Minibinder variants against 5-carboxymethyl-2-hydroxymuconate Delta-isomerase

The target was 5-carboxymethyl-2-hydroxymuconate Delta-isomerase from Alphaproteobacteria. Its modelled binding site was a mostly helical surface with a few adjoining loop residues, where several glutamates lay among arginines and small or nonpolar side chains.

Target sequence: MAHAIVEYSENIENIINLQDLIDKIHQCCLETGVFPAQGMRTRGVKRELFRVGNVNEEAFFVHIQIKMGPGRKENEKQRAMEEIFSVLELETENLRKKAPVALSIEVNELPEKLRINNNNLRDFNSIS

Starting binder, a helical miniprotein of 92 residues: HSNVSPEEIERRKELFLPLFKEIARRFIEKYKNVKDPKEVRRGMLESRRELYQKFMLIFGDLQDNEDVMEFYGKAIDYLHASMKEIIKKNAQ

The two are predicted to dock like this:
Amino acid sequence: MAHAIVEYSENIENIINLQDLIDKIHQCCLETGVFPAQGMRTRGVKRELFRVGNVNEEAFFVHIQIKMGPGRKENEKQRAMEEIFSVLELETENLRKKAPVALSIEVNELPEKLRINNNNLRDFNSIS
Amino acid sequence: HSNVSPEEIERRKELFLPLFKEIARRFIEKYKNVKDPKEVRRGMLESRRELYQKFMLIFGDLQDNEDVMEFYGKAIDYLHASMKEIIKKNAQ
Repeated sequence: MAHAIVEYSENIENIINLQDLIDKIHQCCLETGVFPAQGMRTRGVKRELFRVGNVNEEAFFVHIQIKMGPGRKENEKQRAMEEIFSVLELETENLRKKAPVALSIEVNELPEKLRINNNNLRDFNSIS
Repeated sequence: HSNVSPEEIERRKELFLPLFKEIARRFIEKYKNVKDPKEVRRGMLESRRELYQKFMLIFGDLQDNEDVMEFYGKAIDYLHASMKEIIKKNAQ
């Protein structure tokens, strides 16, 4: 199983189509080859209460947390992280030209045994 | 059916390799002199998207196979490394 959690400041939702960003991040995760396709869950988390740095202008943030099963090589995780972050950079490019934006990503490994995963997605047709 | 023979996997790798080489060649040729690292990154992601589409056509039924996923990962590693080399060389 794998999770991509896209946490963002509320003020960004009127500037960026967040469902479109989620879809692009999800597709990127699939394309990395690092995450099981039918085990990938990507979601947005809105933060209504936040503060970003110490600037005068209205500021924005997006943070991506990847939670994945153990067993991937360090270089595979590093590449996947960089590829996913590049999508975030591209999708925020216009905003970053005009406003202060903090972007970040991290990858965390889930416990080997202290997790449960049960899904039936493999029993249904894949999106082409 | 869930277990594809090693011989069939090797046949599919032979089918995939020329597609990968052409995608990689086109990416490098198109971006080798591009100075803006954002444009090179955009191009790499587009090339990766195309490579993934070819991967799914050939190996879509084998996404849980470790040998297949390692093989695909090496192809993606090459594209990513090519992007980094272009950006480094053109950054001055």

All structures and effects on binding described here were predictions, not measurements. A script chose the changes, and each design was made from and compared with the current lead, meaning the best design up to that point. The starting binder, which could not be placed reliably on the target, was the first lead.

Design 1. D77->I, in the binder's third helix, was predicted to be neutral. The isoleucine lay against target R79, but the starting binder offered no dependable contacts for comparison. Trading an acid for a hydrophobic side chain here brought no net advantage, and D77 was kept.

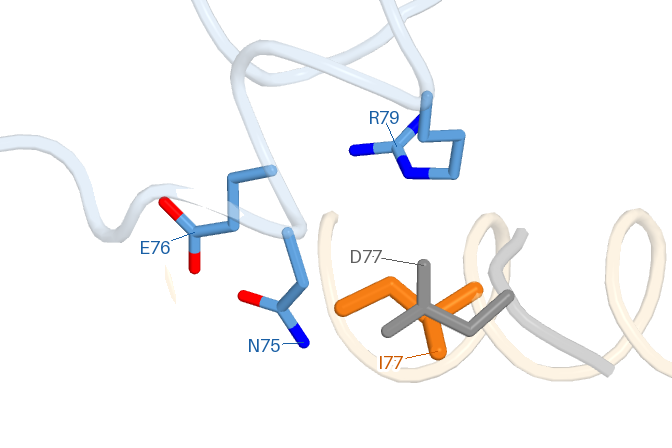
Close-up of D77->I, with the old side chain in gray, the new one in orange and target residues N75, E76 and R79 in blue. Each close-up shows one of several predicted models, with close polar atoms joined by dashes; a bond that most other predictions lack is treated as absent in the text.

Design 2. H80->R, one turn further along that helix, ranked about level with the current lead. Arginine is longer than histidine and more consistently charged, but the binder's placement was uncertain with either, so no contact could account for the result. The change was set aside.

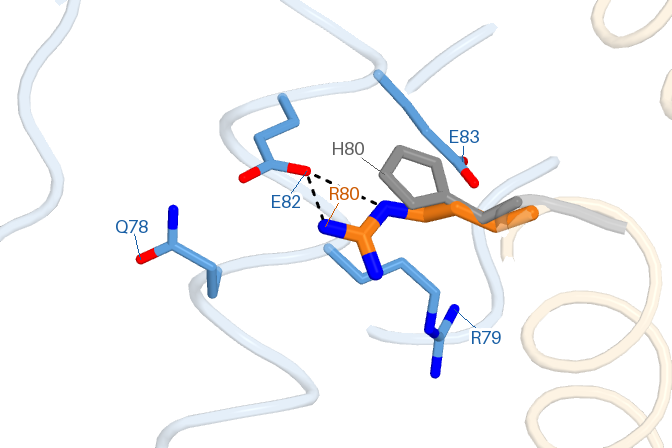
H80->R shown with target Q78, R79, E82 and E83.

Design 3. S82->V, also in the binder's third helix, made no appreciable difference to the prediction. A small hydroxyl side chain became a branched nonpolar one, and the binder still had no well-defined position on the target. Serine stayed.

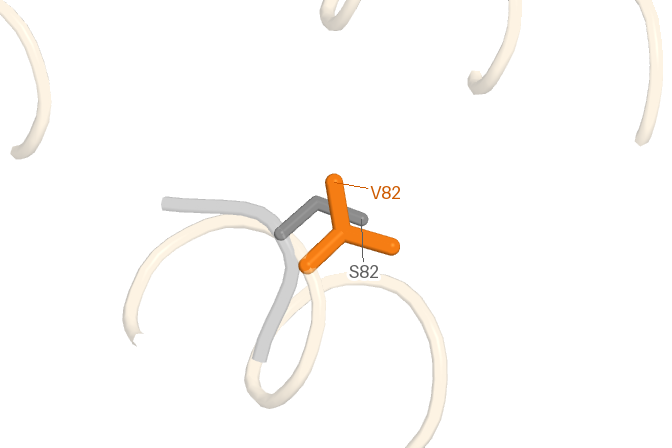
S82->V, with no target residue near enough to be drawn.

Design 4. R48->Y, in the binder's second helix, came out neither ahead nor behind. It exchanged a long, positive side chain for a bulky aromatic one without settling how the two proteins met. The starting binder remained the current lead.

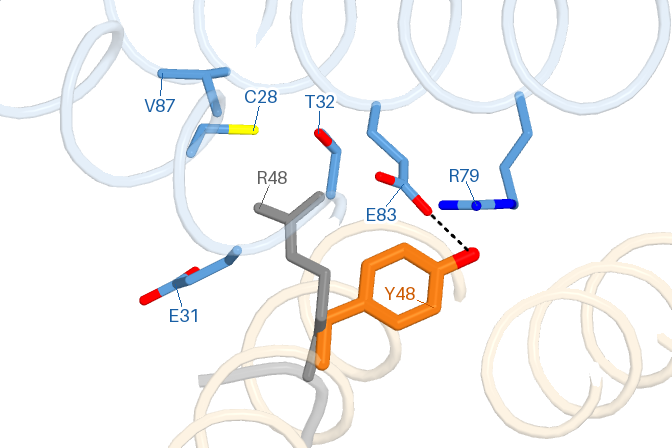
R48->Y among target C28, E31, T32, R79, E83 and V87.

Design 5. Y52->V, in the binder's second helix, was predicted to be deleterious and was dropped. Neither version had a reliable pose, so contacts did not explain the loss. The missing ring may have mattered, as may valine's modest tendency to form helices.

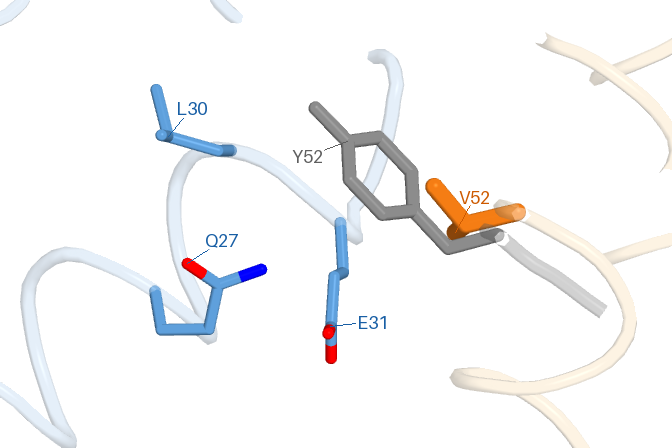
Y52->V beside target Q27, L30 and E31.

Design 6. Y52->H, at the same position, ranked about the same as the current lead. The docking again stayed unresolved. Histidine retains a flat ring where valine does not, which suggested that a ring was useful here, but it offered no gain and tyrosine was retained.

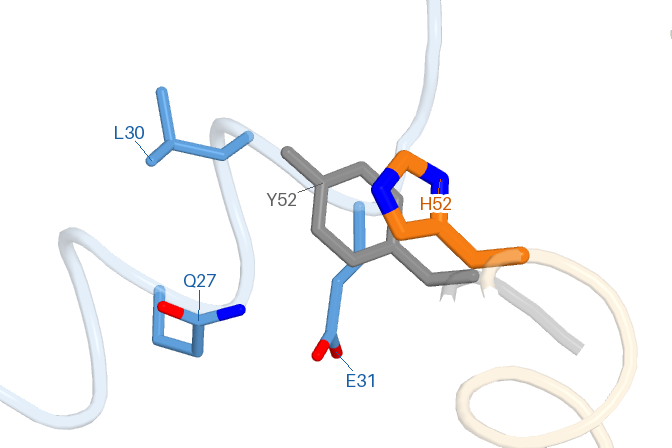
Y52->H beside target Q27, L30 and E31.

Design 7. I76->V, in the binder's third helix, came out far ahead in the prediction. The previously unplaced binder now took up a defined position, with V76 resting against target R79. Valine is branched and nonpolar like isoleucine but one carbon smaller, so a plausible reading is that it let the helix settle where isoleucine had crowded the target. This design became the current lead.

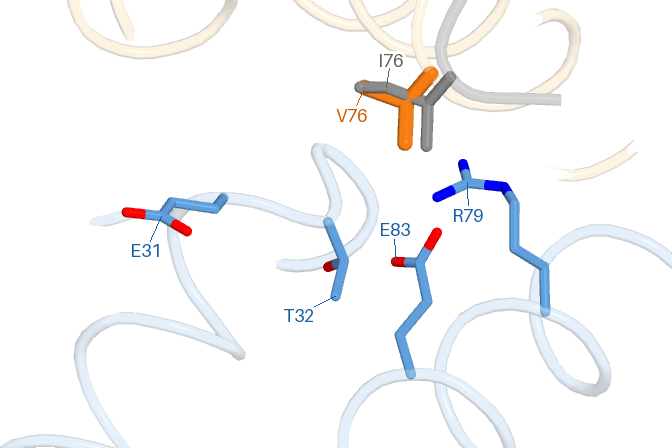
I76->V with target E31, T32, R79 and E83.

Design 8. K21->E, in the binder's first helix, was predicted to be neutral. Neither lysine nor glutamate made a lasting contact with the target, which probably explains why even a reversal of charge mattered so little. The change was not carried forward.

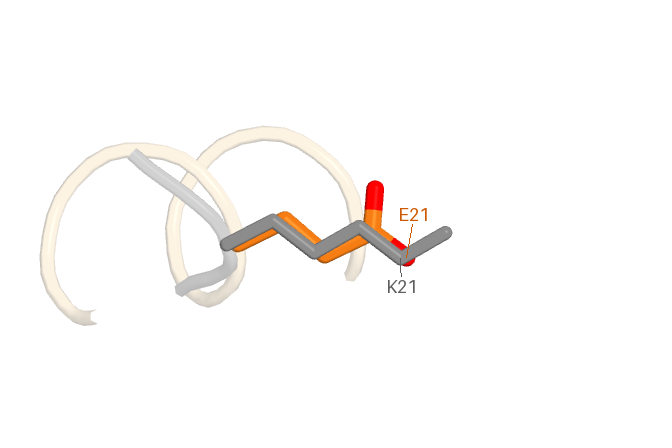
K21->E, with no target residue within drawing distance.

Design 9. R48->V, in the binder's second helix, was expected to give a stronger binder. The arginine had lain against target E31 and E83 and formed salt bridges with both, whereas valine touched only E31. Elsewhere, binder M69 gained a contact with target G33, binder Q63 lost its contact with target A37, and binder D64 lost both its packing against target P36 and a hydrogen bond to the A37 backbone. A compact side chain may have allowed a fit worth more than the salt bridges. That would agree with the lack of gain from bulky tyrosine, although tyrosine was tried on an earlier lead. V48 joined V76 in the current lead.

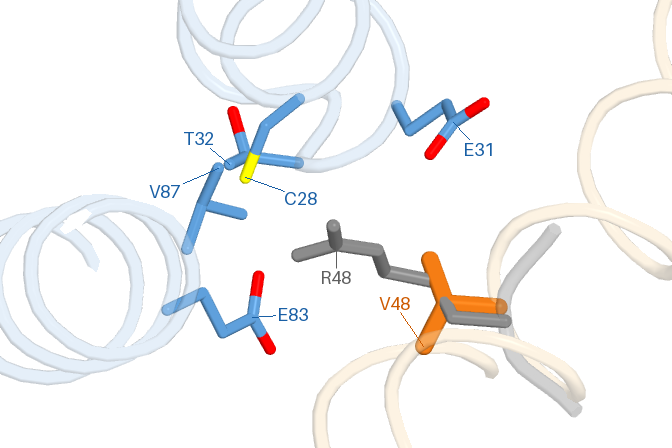
R48->V among target C28, E31, T32, E83 and V87.

Design 10. R41->F, early in the binder's second helix, ranked lower. Arginine had rested on target S86, while phenylalanine also reached target E82 and E83, and binder Q63 regained its contact with target A37. The added contacts did not help, perhaps because a nonpolar ring is a poorer neighbour for carboxylates than a flexible, positive side chain. R41 was kept.

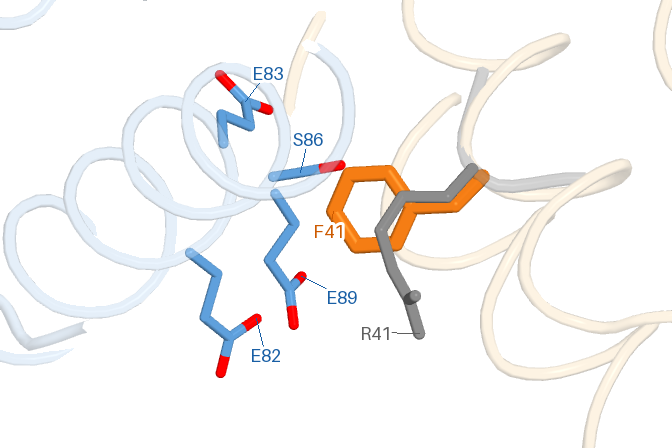
R41->F with target E82, E83, S86 and E89.

Design 11. M69->I, in the binder's third helix, came out behind in the prediction. Methionine had packed against target G33, but isoleucine only grazed G33 and target R72. A new salt bridge from binder E66 to R72 did not compensate. Glycine leaves its backbone exposed, and the longer, unbranched methionine probably reached that surface more easily. The change was dropped.

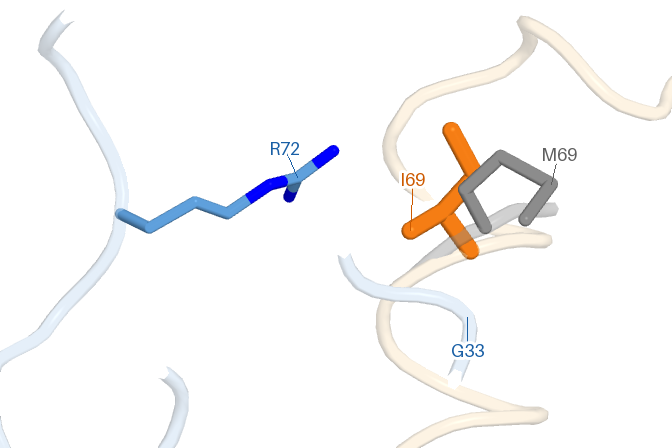
M69->I near target G33 and R72.

Design 12. R49->Y, in the binder's second helix, was expected to make a weaker binder. Both side chains lay against target E31, but only arginine formed a salt bridge with it. Since the packing survived, the lost charge pair was the likeliest cause, and R49 stayed.

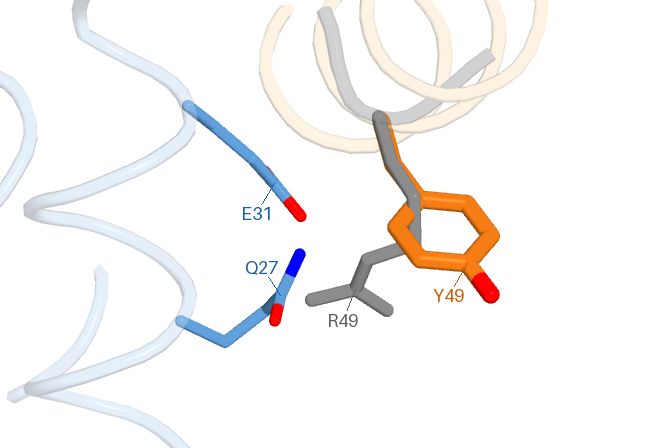
R49->Y near target Q27 and E31.

Design 13. Y52->E, in the binder's second helix, was predicted to be strongly deleterious. In the current lead the tyrosine covered target L30 and E31, and with glutamate the binder could no longer be placed reliably. The change removed a ring and would have put a negative charge beside E31. Together with the valine and histidine results, this suggested a need for a flat ring, possibly compounded here by charge repulsion. Y52 was retained.

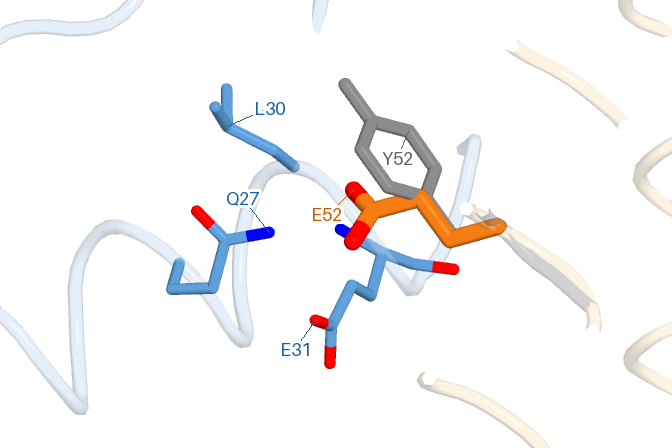
Y52->E laid onto the earlier design's pose, with target Q27, L30 and E31.

Design 14. L57->Q, late in the binder's second helix, left the ranking essentially unchanged. Neither residue engaged the target consistently, so making the position polar apparently had little bearing on the interface. The current lead stood.

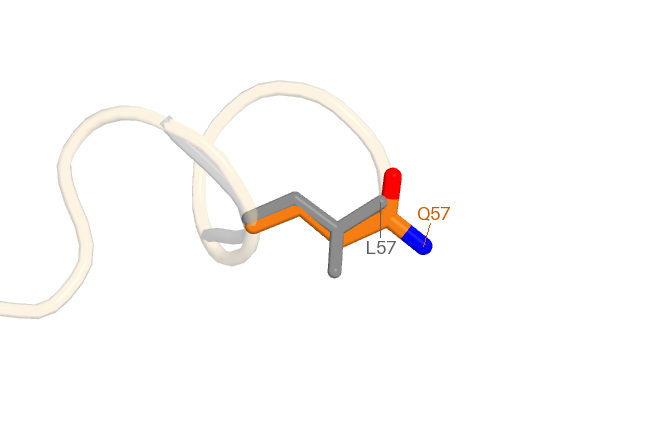
L57->Q, with no target residue close enough to appear.

Design 15. G73->R, in the binder's third helix, ranked far higher. Glycine had only brushed target R79. Arginine lay along target G33 and V34, hydrogen-bonded to the G33 backbone and formed a salt bridge with target E76, while binder E66 gained a salt bridge with target R72. The new side chain also came close to the like charge of R72, but the benefit of spanning the target's loop and helix appeared to outweigh any repulsion. R73 was carried forward with V48 and V76.

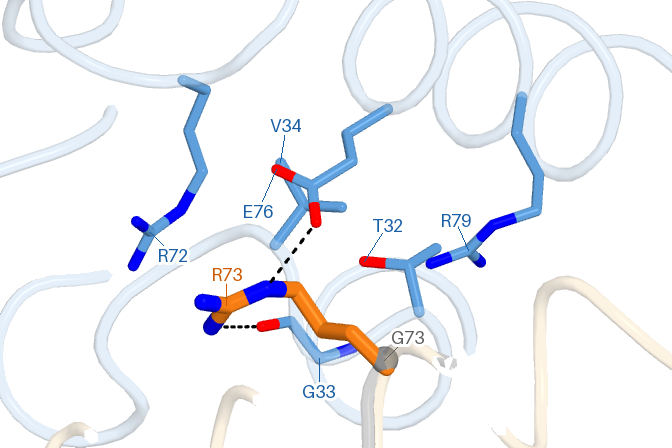
G73->R among target T32, G33, V34, R72, E76 and R79.

Design 16. D64->Q, in the loop before the binder's third helix, was predicted to be neutral. Aspartate had formed a salt bridge with target R122, and glutamine instead hydrogen-bonded to that arginine and rested against it. One polar interaction seemed able to stand in for the other, and D64 was kept.

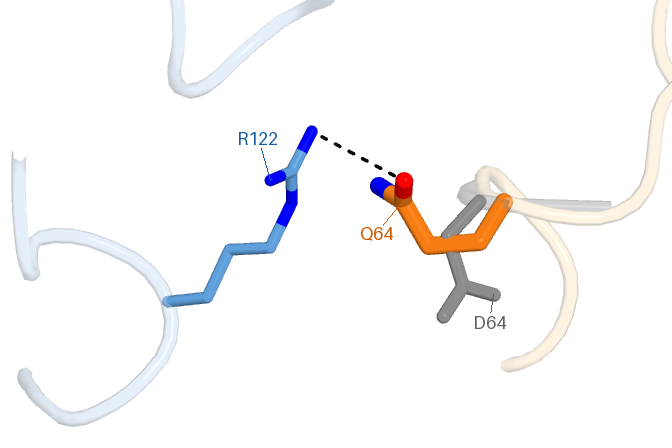
D64->Q next to target R122.

Design 17. R41->H, in the binder's second helix, came out behind in the prediction and was not kept. In this lead the arginine only skimmed target S86 and E89, whereas histidine sat against S86 and hydrogen-bonded to it. Direct contacts therefore did not explain the loss. As with phenylalanine, the cost may have come from removing a positive charge near an acidic surface.

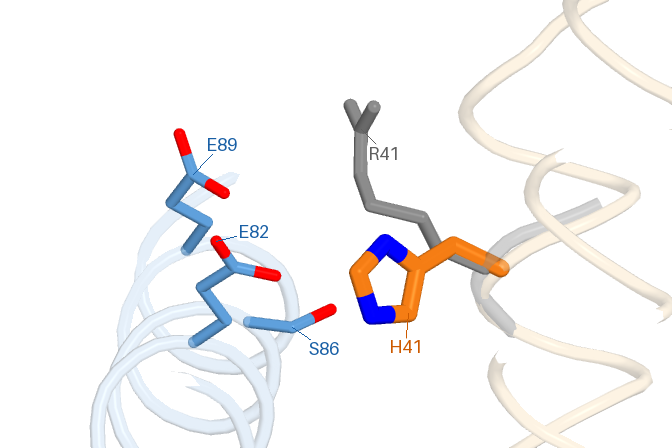
R41->H with target E82, S86 and E89.

Design 18. M44->H, in the binder's second helix, ranked level with the current lead. Methionine had made only glancing contact with target E83, and histidine lay more fully against it. The closer contact brought no predicted benefit, so M44 stayed.

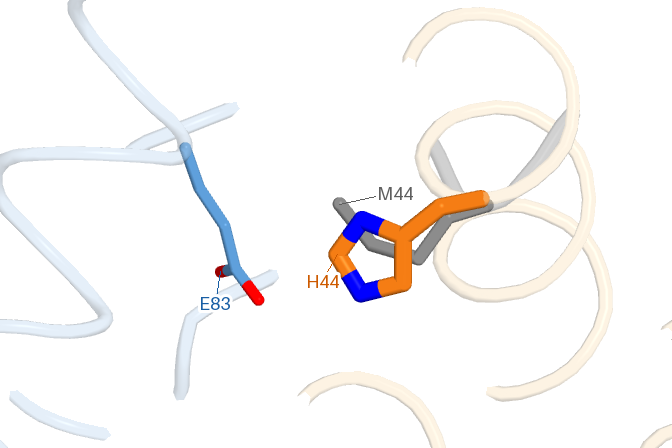
M44->H next to target E83.

The best design overall was design 15, which carried R48->V/G73->R/I76->V. It ranked far above the starting binder, and its interface was predicted with confidence.

Final sequence: HSNVSPEEIERRKELFLPLFKEIARRFIEKYKNVKDPKEVRRGMLESVRELYQKFMLIFGDLQDNEDVMEFYRKAVDYLHASMKEIIKKNAQ

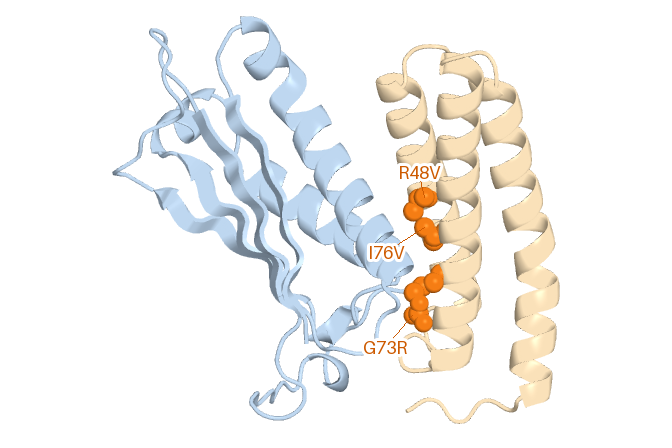
The whole final complex, with the target in pale blue, the binder in pale orange and the side chains that differ from the start as orange spheres.

Against this target, the predictions favored a binder that presented its second and third helices, with compact nonpolar side chains at two positions: valine at 76 against target R79, and valine at 48 against target E31. Position 73 instead gained from a long, positive side chain that reached both the target's G33 backbone and E76. The predictions also favored a ring at 52 over target L30 and E31, arginine at 49 paired with E31, methionine at 69 against target G33, and arginine at 41 despite its sparse contacts.

Further salt bridges completed the modelled interface, joining binder K38 and R42 to target E93, binder D64 to target R122, binder E66 to target R72, binder D77 to target R79 and binder K84 to target E82. Most were not tested individually in the final pose, and glutamine served about as well at 64.

The choices to avoid, according to the predictions, were isoleucine at binder position 69 or 76, arginine at 48, glycine at 73, phenylalanine or histidine at 41, tyrosine at 49, and valine or especially glutamate at 52. Extra contacts alone were a poor guide, as was charge alone: the same target glutamate, E31, was best met by an arginine at binder position 49 and a valine at 48.